A surface that mixes hydrocarbon side chains, aromatic rings and charged groups poses a chemical problem: a binder must cover the oily parts without stranding polar atoms away from water or a partner. Here the surface belonged to 8-oxo-dGTP diphosphatase from a Gammaproteobacteria bacterium, and the binder was a nanobody.

Target sequence: MQVVAGILQDADARYLITDRANAKSMQDFWEFPGGKLMQGESTADALSRELNEELGIRITAFEHFFSLEHDYPDIRVAIEFFLVGEWQGKPSGVEGQSLQWVSVDDLGESKLLPADQPLVEALRRR

Starting nanobody: QVQLVESGGGLVQAGGSLRLSCAASGRTFSIIAMGWFRQAPGKEREFVAAIIRISGSTYYADSVKGRFTISRDNAKNTVYLQMNSLKPEDTAVYYCAAEEGIILALDEEEFYDYWGQGTQVTVSS

Predicted complex (target, then binder):
């Protein structure tokens, strides 16, 4: 299973997180926007597609920032996080989700998905 | 390696209460979350509750919200499941699980690295 996530940072060094209003589970958690790769899809294409679908933006500059991977008994998971430095459009909750811009200090107090917790520590070290 | 040992199961009347414990041993410092799953005879194992070790954030299956409470004692590497207002439908083998990798969802068993042997809970009508 391969997953991509976008780290949008504004001019005030705040990060965009979204709620999980439309998810089937863990609906009181927040997350960095992203999703699973489709078969044959590159990470760059998956990132562009997911952020367009969820936020209504077209990303124009991004770079790889952080990777997580783990071998569970029956599944291998890999997550690739990209810093998104430039985009066209205004981020909006295209799927009805809420958006929040938070500082790195406030990220530690946010109820993020467990998968996003190691990313917060990496962001603090920037 | 991590070992998990459940205790506290037994027979209880409908409307009663029971407290399950799960003690973790071994390389417990790497555990980031622990949870409870249950399996009734002839059914698939289903999620019950989970807790993130550091933050204490909890998540519950809808069928147990308001009746069950998961809690932790990090000093003892132990999680608890307080089960109140028990129903015959809660009859199952209850399994403790722990995760040290990346949890994409707390309620999906495939994202848990370690499992206990289970403890039987039987709720009589």
């Amino acid at each position: 299973m391969q997953v991509v996530a976008g780290i949008l940072q504004d001019a005030d060094a705040r990060y965009l997180i979204t709620d999980r209003a439309n998810a089937k589970s863990m609906q009181d958690f927040w997350e960095f926007p992203g999703g699973k790769l489709m078969q044959g899809e590159s990470t760059a294409d998956a990132l562009s597609r997911e952020l367009n679908e969820e936020l209504g933006i077209r990303i124009t500059a991004f770079e790889h920032f952080f990777s997580l991977e783990h071998d569970y008994p029956d599944i291998r998971v890999a997550i690739e996080f990209f810093l998104v430095g430039e985009w066209q459009g205004k981020p909006s909750g295209v799927e009805g989700q809420s958006l929040q811009w938070v500082s790195v200090d406030d990220l530690g107090e946010s109820k993020l998905l467990p998968a996003d917790q190691p990313l917060v520590e990496a962001l603090r070290r920037r | 390696q991590v070992q998990l040992v459940e205790s506290g199961g037994g027979l209880v009347q409908a409307g009663g209460s029971l407290r399950l414990s799960c003690a973790a041993s071994g390389r417990t410092f790497s555990i980031i979350a622990m949870g409870w799953f249950r399996q009734a005879p002839g059914k698939e194992r289903e999620f019950v509750a989970a807790i993130i070790r550091i933050s204490g954030s909890t998540y519950y299956a809808d069928s147990v919200k308001g009746r069950f409470t998961i809690s932790r004692d990090n000093a003892k590497n132990t999680v608890y499941l307080q089960m109140n207002s028990l129903k015959p439908e809660d009859t199952a083998v209850y399994y403790c699980a722990a995760e040290e990798g990346i949890i994409l969802a707390l309620d999906e068993e495939e994202f848990y690295d370690y499992w206990g042997q289970g403890t039987q809970v039987t709720v009589s009508s």

All structures and outcomes below came from prediction, not from measurement. Numbering runs sequentially along each chain, without an antibody scheme. Every edit was made in the binder, and each mutant was built from and compared with the best design so far, the incumbent.

In simulations, the G101S and Y112S mutant was predicted to bind far less favorably than the starting design. Both CDR3 residues had only grazed the target, G101 at target H70 and Y72, and Y112 at target Y72 and P73. The mutant had no reliable placement, and the two effects could not be separated.

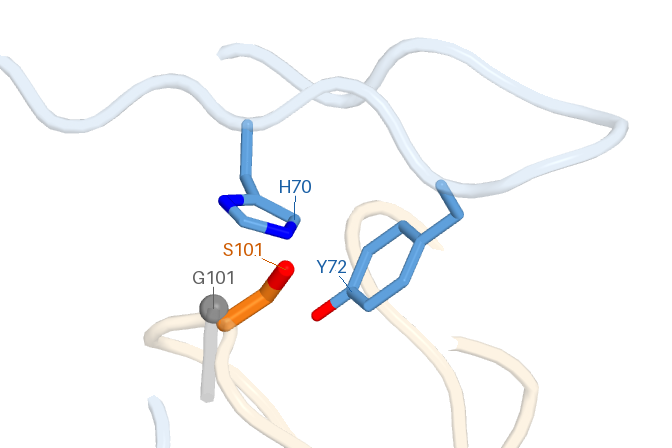
G101S overlaid on the earlier pose, with the old residue gray, the new one orange, and target H70 and Y72 blue. Each close-up shows one of several predicted models, with close polar atoms joined by dashes; the text goes by what most predictions agree on, which may be fewer bonds.

G101D produced much looser predicted binding. Glycine's faint contact with target H70 and Y72 gave way to an uncertain pose. Since serine had also appeared in a failed mutant, the loop may have needed glycine's small size or backbone freedom.

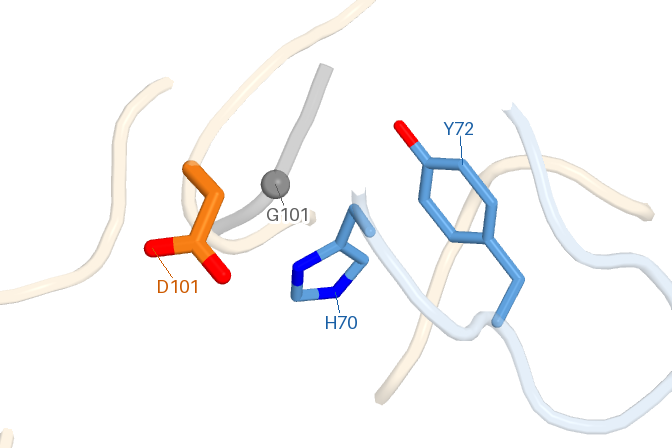
G101D overlaid on the earlier pose, beside target H70 and Y72.

S57Q with F111V seemed strongly unfavorable to modelled binding. S57 in CDR2 had merely brushed target K111, whereas F111 in CDR3 had rested against target M1, Y72, I75 and V77. No dependable complex emerged. Valine was plausibly too short for that hydrophobic patch, although S57Q may have contributed.

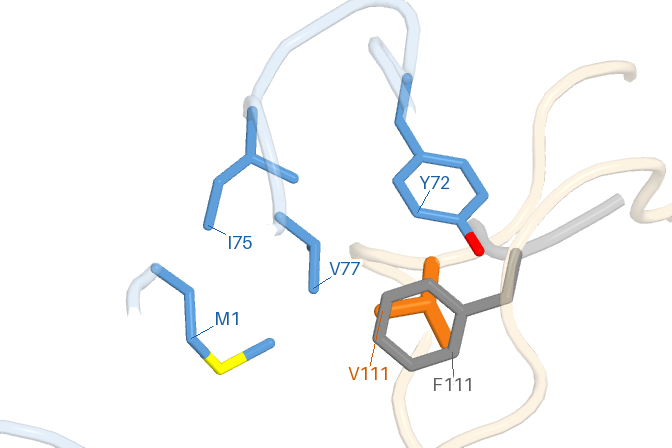
F111V among target M1, Y72, I75 and V77.

With E99D and I103L applied, predicted binding was enhanced, and this mutant became the incumbent. In CDR3, the shorter acid kept its hydrogen bond and packing with target Y72. Position 103 still lay against target P114 but lost a backbone hydrogen bond to target Y72, while binder I102 left target I79. These contacts did not explain the gain, and neither edit could be credited alone.

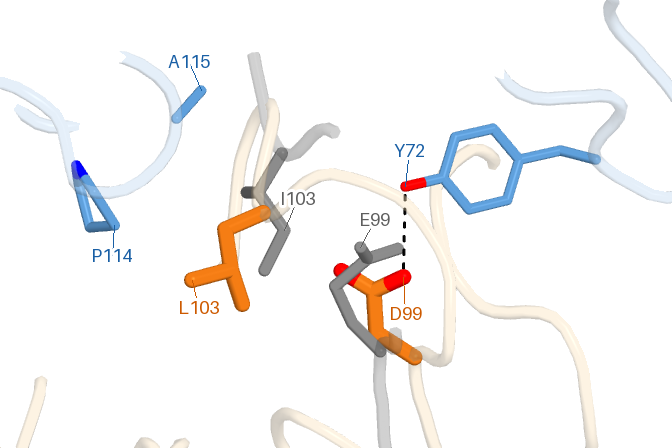
E99D and I103L with target Y72, P114 and A115.

The predicted interface for Y59F was about as good as that of the incumbent, which stayed. This CDR2 tyrosine had hydrogen-bonded to the backbone of target M26 and leaned on target M26 and F29. Phenylalanine kept only the F29 contact, suggesting that the hydroxyl was dispensable.

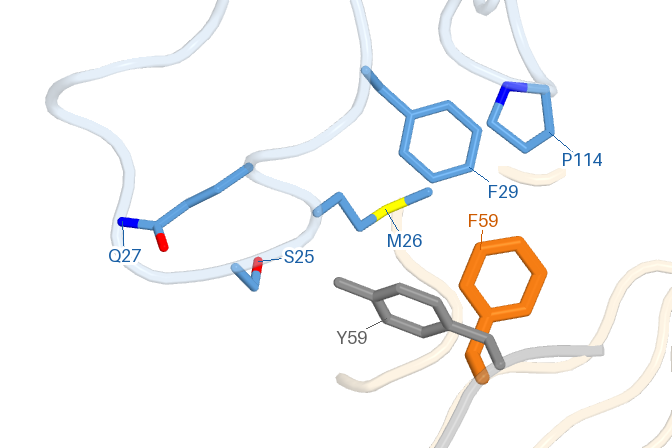
Y59F with target S25, M26, Q27, F29 and P114.

In the model, D113G appeared to leave the nanobody far worse at binding. The CDR3 aspartate had hydrogen-bonded to target H70 and nestled against target H70 and Y72. Glycine offered no side chain for either role and may also have loosened the loop. The pose became unreliable.

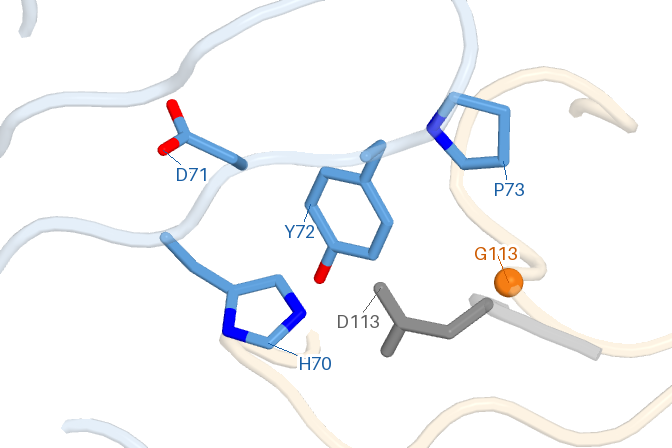
D113G with target H70, D71, Y72 and P73.

The L103V and Y112M mutant was predicted to bind less favorably than the incumbent. Valine still met target P114, and methionine, like tyrosine, skimmed target Y72 and P73. Binder E108 even gained a salt bridge to target K24, so the contacts left the decline unexplained.

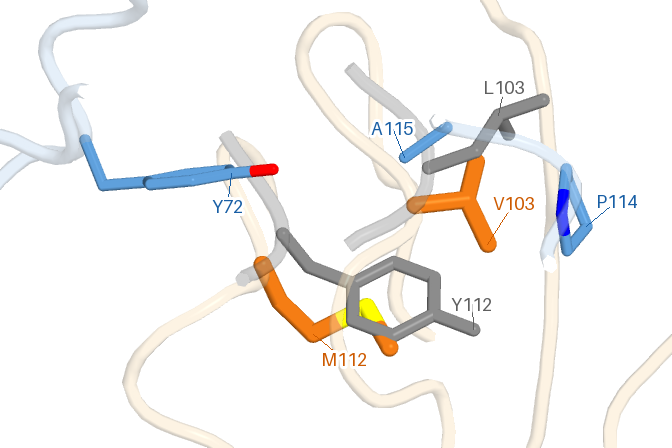
L103V and Y112M with target Y72, P114 and A115.

Y59P produced looser computed binding. Proline kept none of tyrosine's contacts with target M26 and F29, although binder I102 regained target I79. Given that phenylalanine had been tolerated, the likely cause was loss of the aromatic ring or proline's constraint on the backbone.

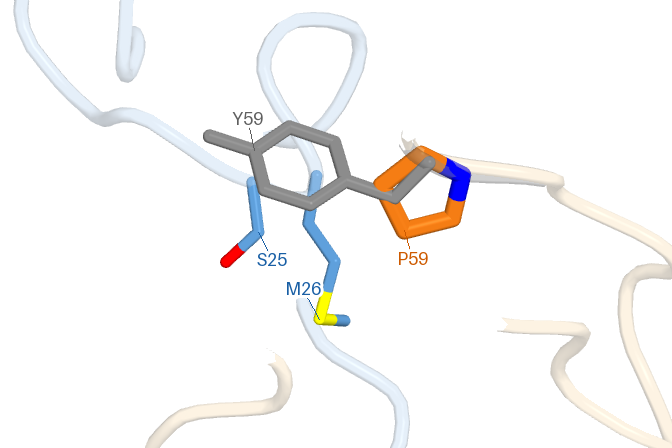
Y59P near target S25 and M26, with the old binder overlaid on the new pose.

Y112D seemed highly unfavorable to predicted binding. Tyrosine's light touch on target Y72 and P73 hardly accounted for the loss of a credible pose. Its ring may instead have supported the shape of CDR3, a job ill suited to a small charged group.

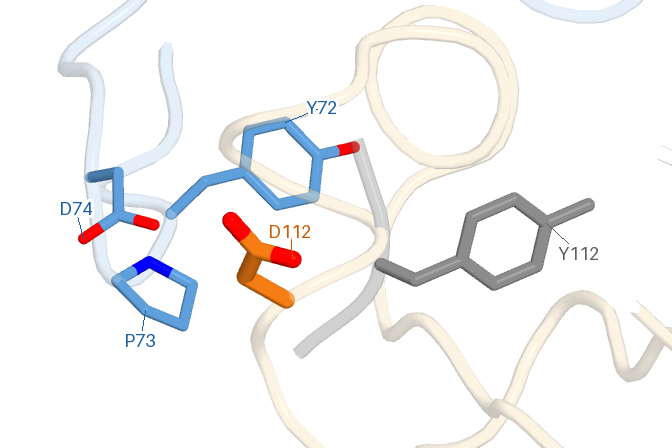
Y112D overlaid on the earlier pose, near target Y72, P73 and D74.

With L106Y applied, binding was expected to be reduced. The new CDR3 tyrosine kept leucine's contact with target M26 and added a hydrogen bond to target S25. However, binder I52 and L103 left target P114, and binder Y59 left target F29. Other contacts formed, including binder I32 on target P114, but the larger ring apparently shifted the interface at a net cost.

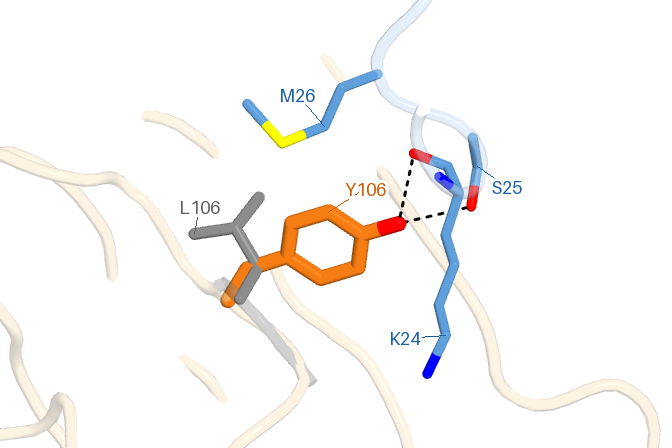
L106Y near target K24, S25 and M26, with the old binder overlaid on the new pose.

The computed interface for I102G with L104I was worse than the incumbent's. In CDR3, I102 had covered target H70 and V77 and made a backbone hydrogen bond to target Y72; glycine scarcely reached target Y72 and A115. Position 104 kept target V77 but lost I79, and binder L103 moved from target P114 to E69 and H70. Thinner hydrophobic packing, from either edit or both, was a plausible cause.

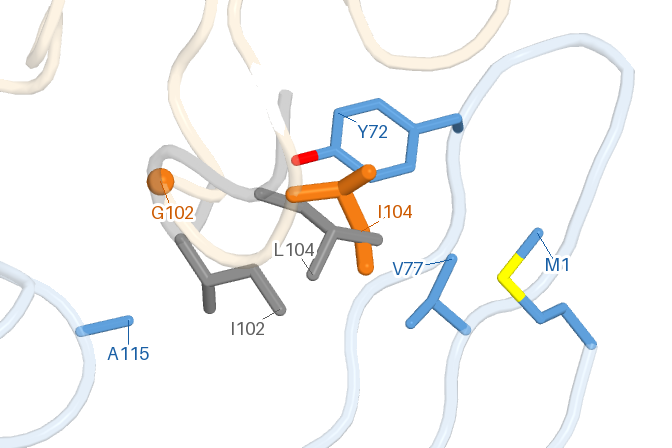
I102G and L104I near target M1, Y72, V77 and A115, with the old binder overlaid on the new pose.

D107N appeared to leave the modelled nanobody much worse at binding. This CDR3 aspartate had made only glancing contact with target S25 and M26, yet its neutral counterpart yielded no trustworthy pose. The charge may have helped organize the loop, though the contacts offered no explanation.

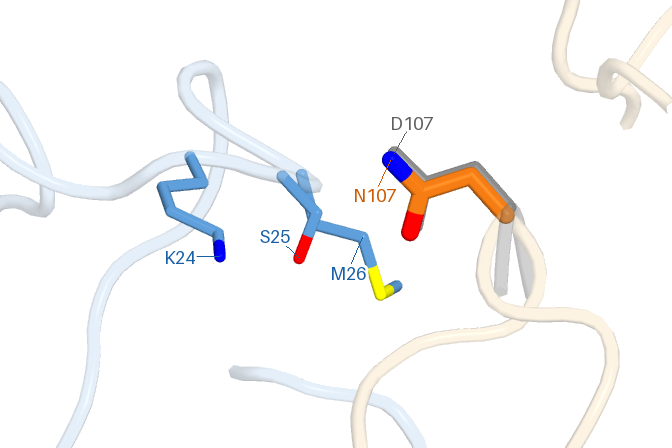
D107N overlaid on the earlier pose, near target K24, S25 and M26.

In simulations, the D99V mutant was predicted to bind far less favorably than the incumbent. Valine lost both the hydrogen bond and the packing with target Y72, and nearby loop contacts rearranged. Glutamate and aspartate had each made that bond, which suggested a need for a hydrogen-bond acceptor here.

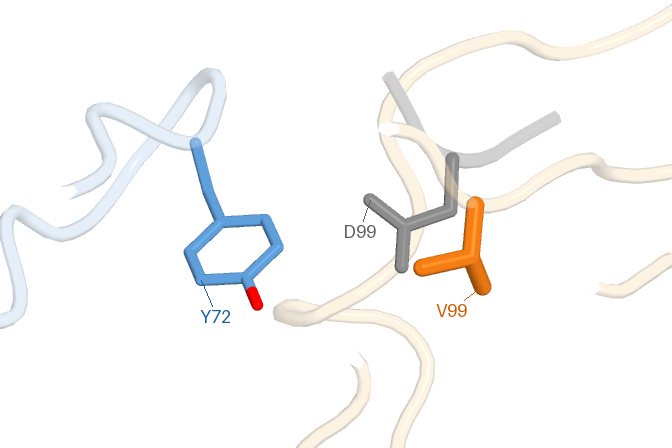
D99V beside target Y72.

L104F produced tighter predicted binding and was carried forward. Leucine had touched target V77 and I79; phenylalanine kept both and reached target M1 and V3, while binder I102 gained target E69 and I79. The broad ring probably covered these nonpolar strand residues more fully than leucine or isoleucine could.

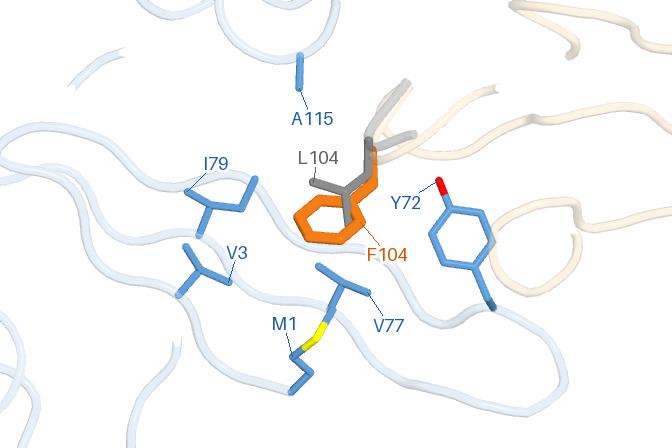
L104F with target M1, V3, Y72, V77, I79 and A115.

F111R seemed severely unfavorable to computed binding. Phenylalanine had lain against target M1, Y72, I75 and V77, whereas arginine gave no convincing pose. Its charged end would presumably have had to shed water without finding a countercharge in that patch.

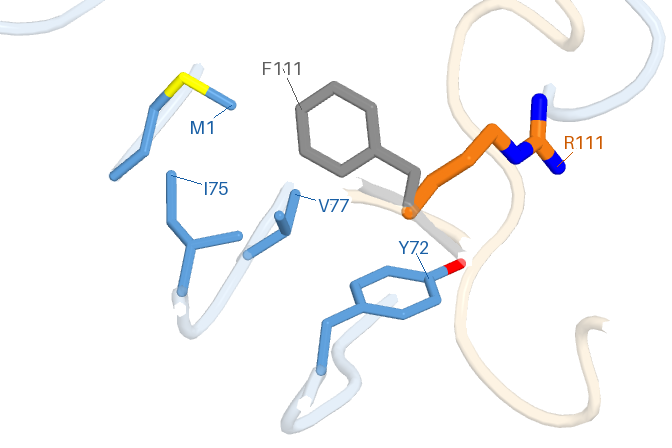
F111R overlaid on the earlier pose, among target M1, Y72, I75 and V77.

With E100D applied, predicted binding was greatly reduced. The CDR3 glutamate had hardly met target H70, whereas aspartate hydrogen-bonded to it, and binder L103 gained a backbone hydrogen bond with target A115. The contacts did not explain the loss, a reminder that added hydrogen bonds need not improve a design.

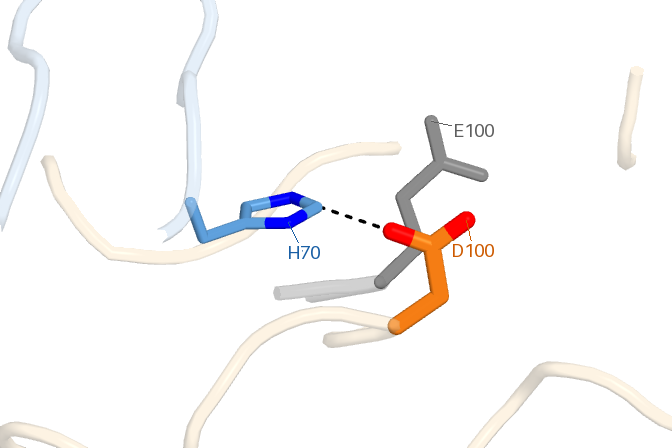
E100D beside target H70.

The predicted interface for A105L was better than the incumbent's, and the edit was kept. Alanine at this CDR3 position had made no persistent contact, but leucine reached target S25 and M26. Binder I102 also gained target Y72, and binder L106 gained target P114. The new packing apparently outweighed the loss of contacts from binder F104 to target V3 and binder F111 to target M1, and of a hydrogen bond from binder D107 to target S25.

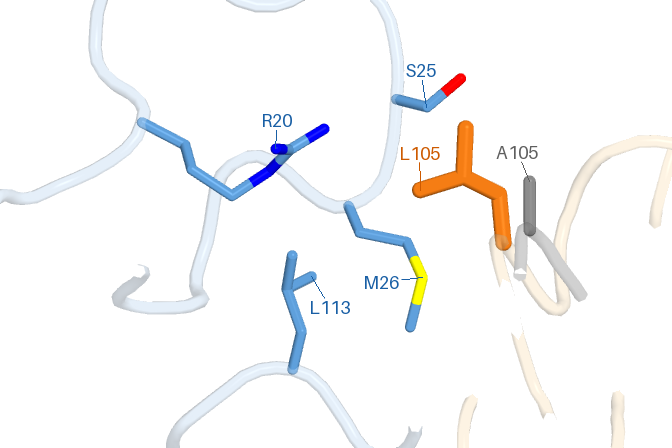
A105L with target R20, S25, M26 and L113.

In the model, F111H appeared to leave the nanobody far worse at binding. Phenylalanine's packing against target Y72, I75 and V77 gave way to an unsettled pose. Histidine is aromatic but smaller and more polar, so, taken with valine and arginine, it suggested that this position needed both bulk and hydrophobicity.

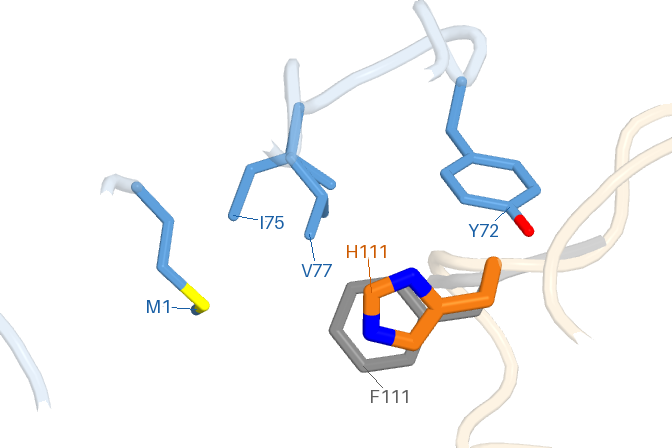
F111H overlaid on the earlier pose, among target M1, Y72, I75 and V77.

The best design overall carried E99D, I103L, L104F and A105L. It was predicted to bind far better than the starting nanobody, and its interface was modelled with confidence.

Final nanobody: QVQLVESGGGLVQAGGSLRLSCAASGRTFSIIAMGWFRQAPGKEREFVAAIIRISGSTYYADSVKGRFTISRDNAKNTVYLQMNSLKPEDTAVYYCAADEGILFLLDEEEFYDYWGQGTQVTVSS

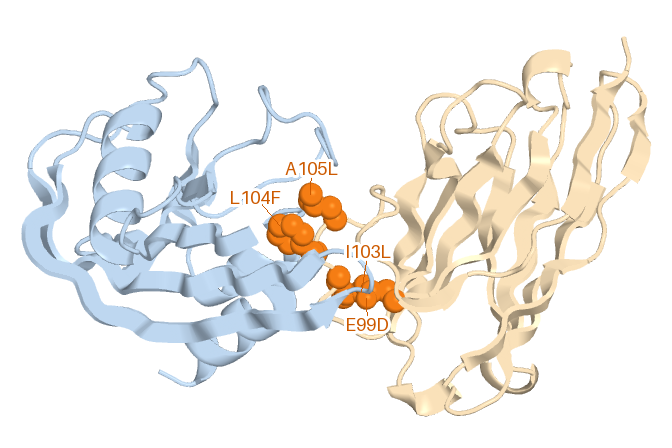
The final complex, with the target pale blue, the binder pale orange, and side chains changed from the start as orange spheres.

For this target, the predictions favored a hydrophobic CDR3 flanked by polar anchors. Binder I102, F104 and F111 covered the target's strand surface around Y72, I75, V77 and I79, with phenylalanine the best residue tried at 104 and 111. Leucines at binder 103 and 106 met target P114, and another at 105 reached target S25 and M26. The acids at binder 99 and 113 hydrogen-bonded to target Y72 and H70, respectively, while binder 59 accepted either tyrosine or phenylalanine.

The predictions disfavored polar replacements for binder F111, removal of either acidic anchor, proline at 59 and tyrosine at 106. They also favored retaining binder G101, E100, D107 and Y112, where even single edits were very costly although the original residues had scarcely touched the target.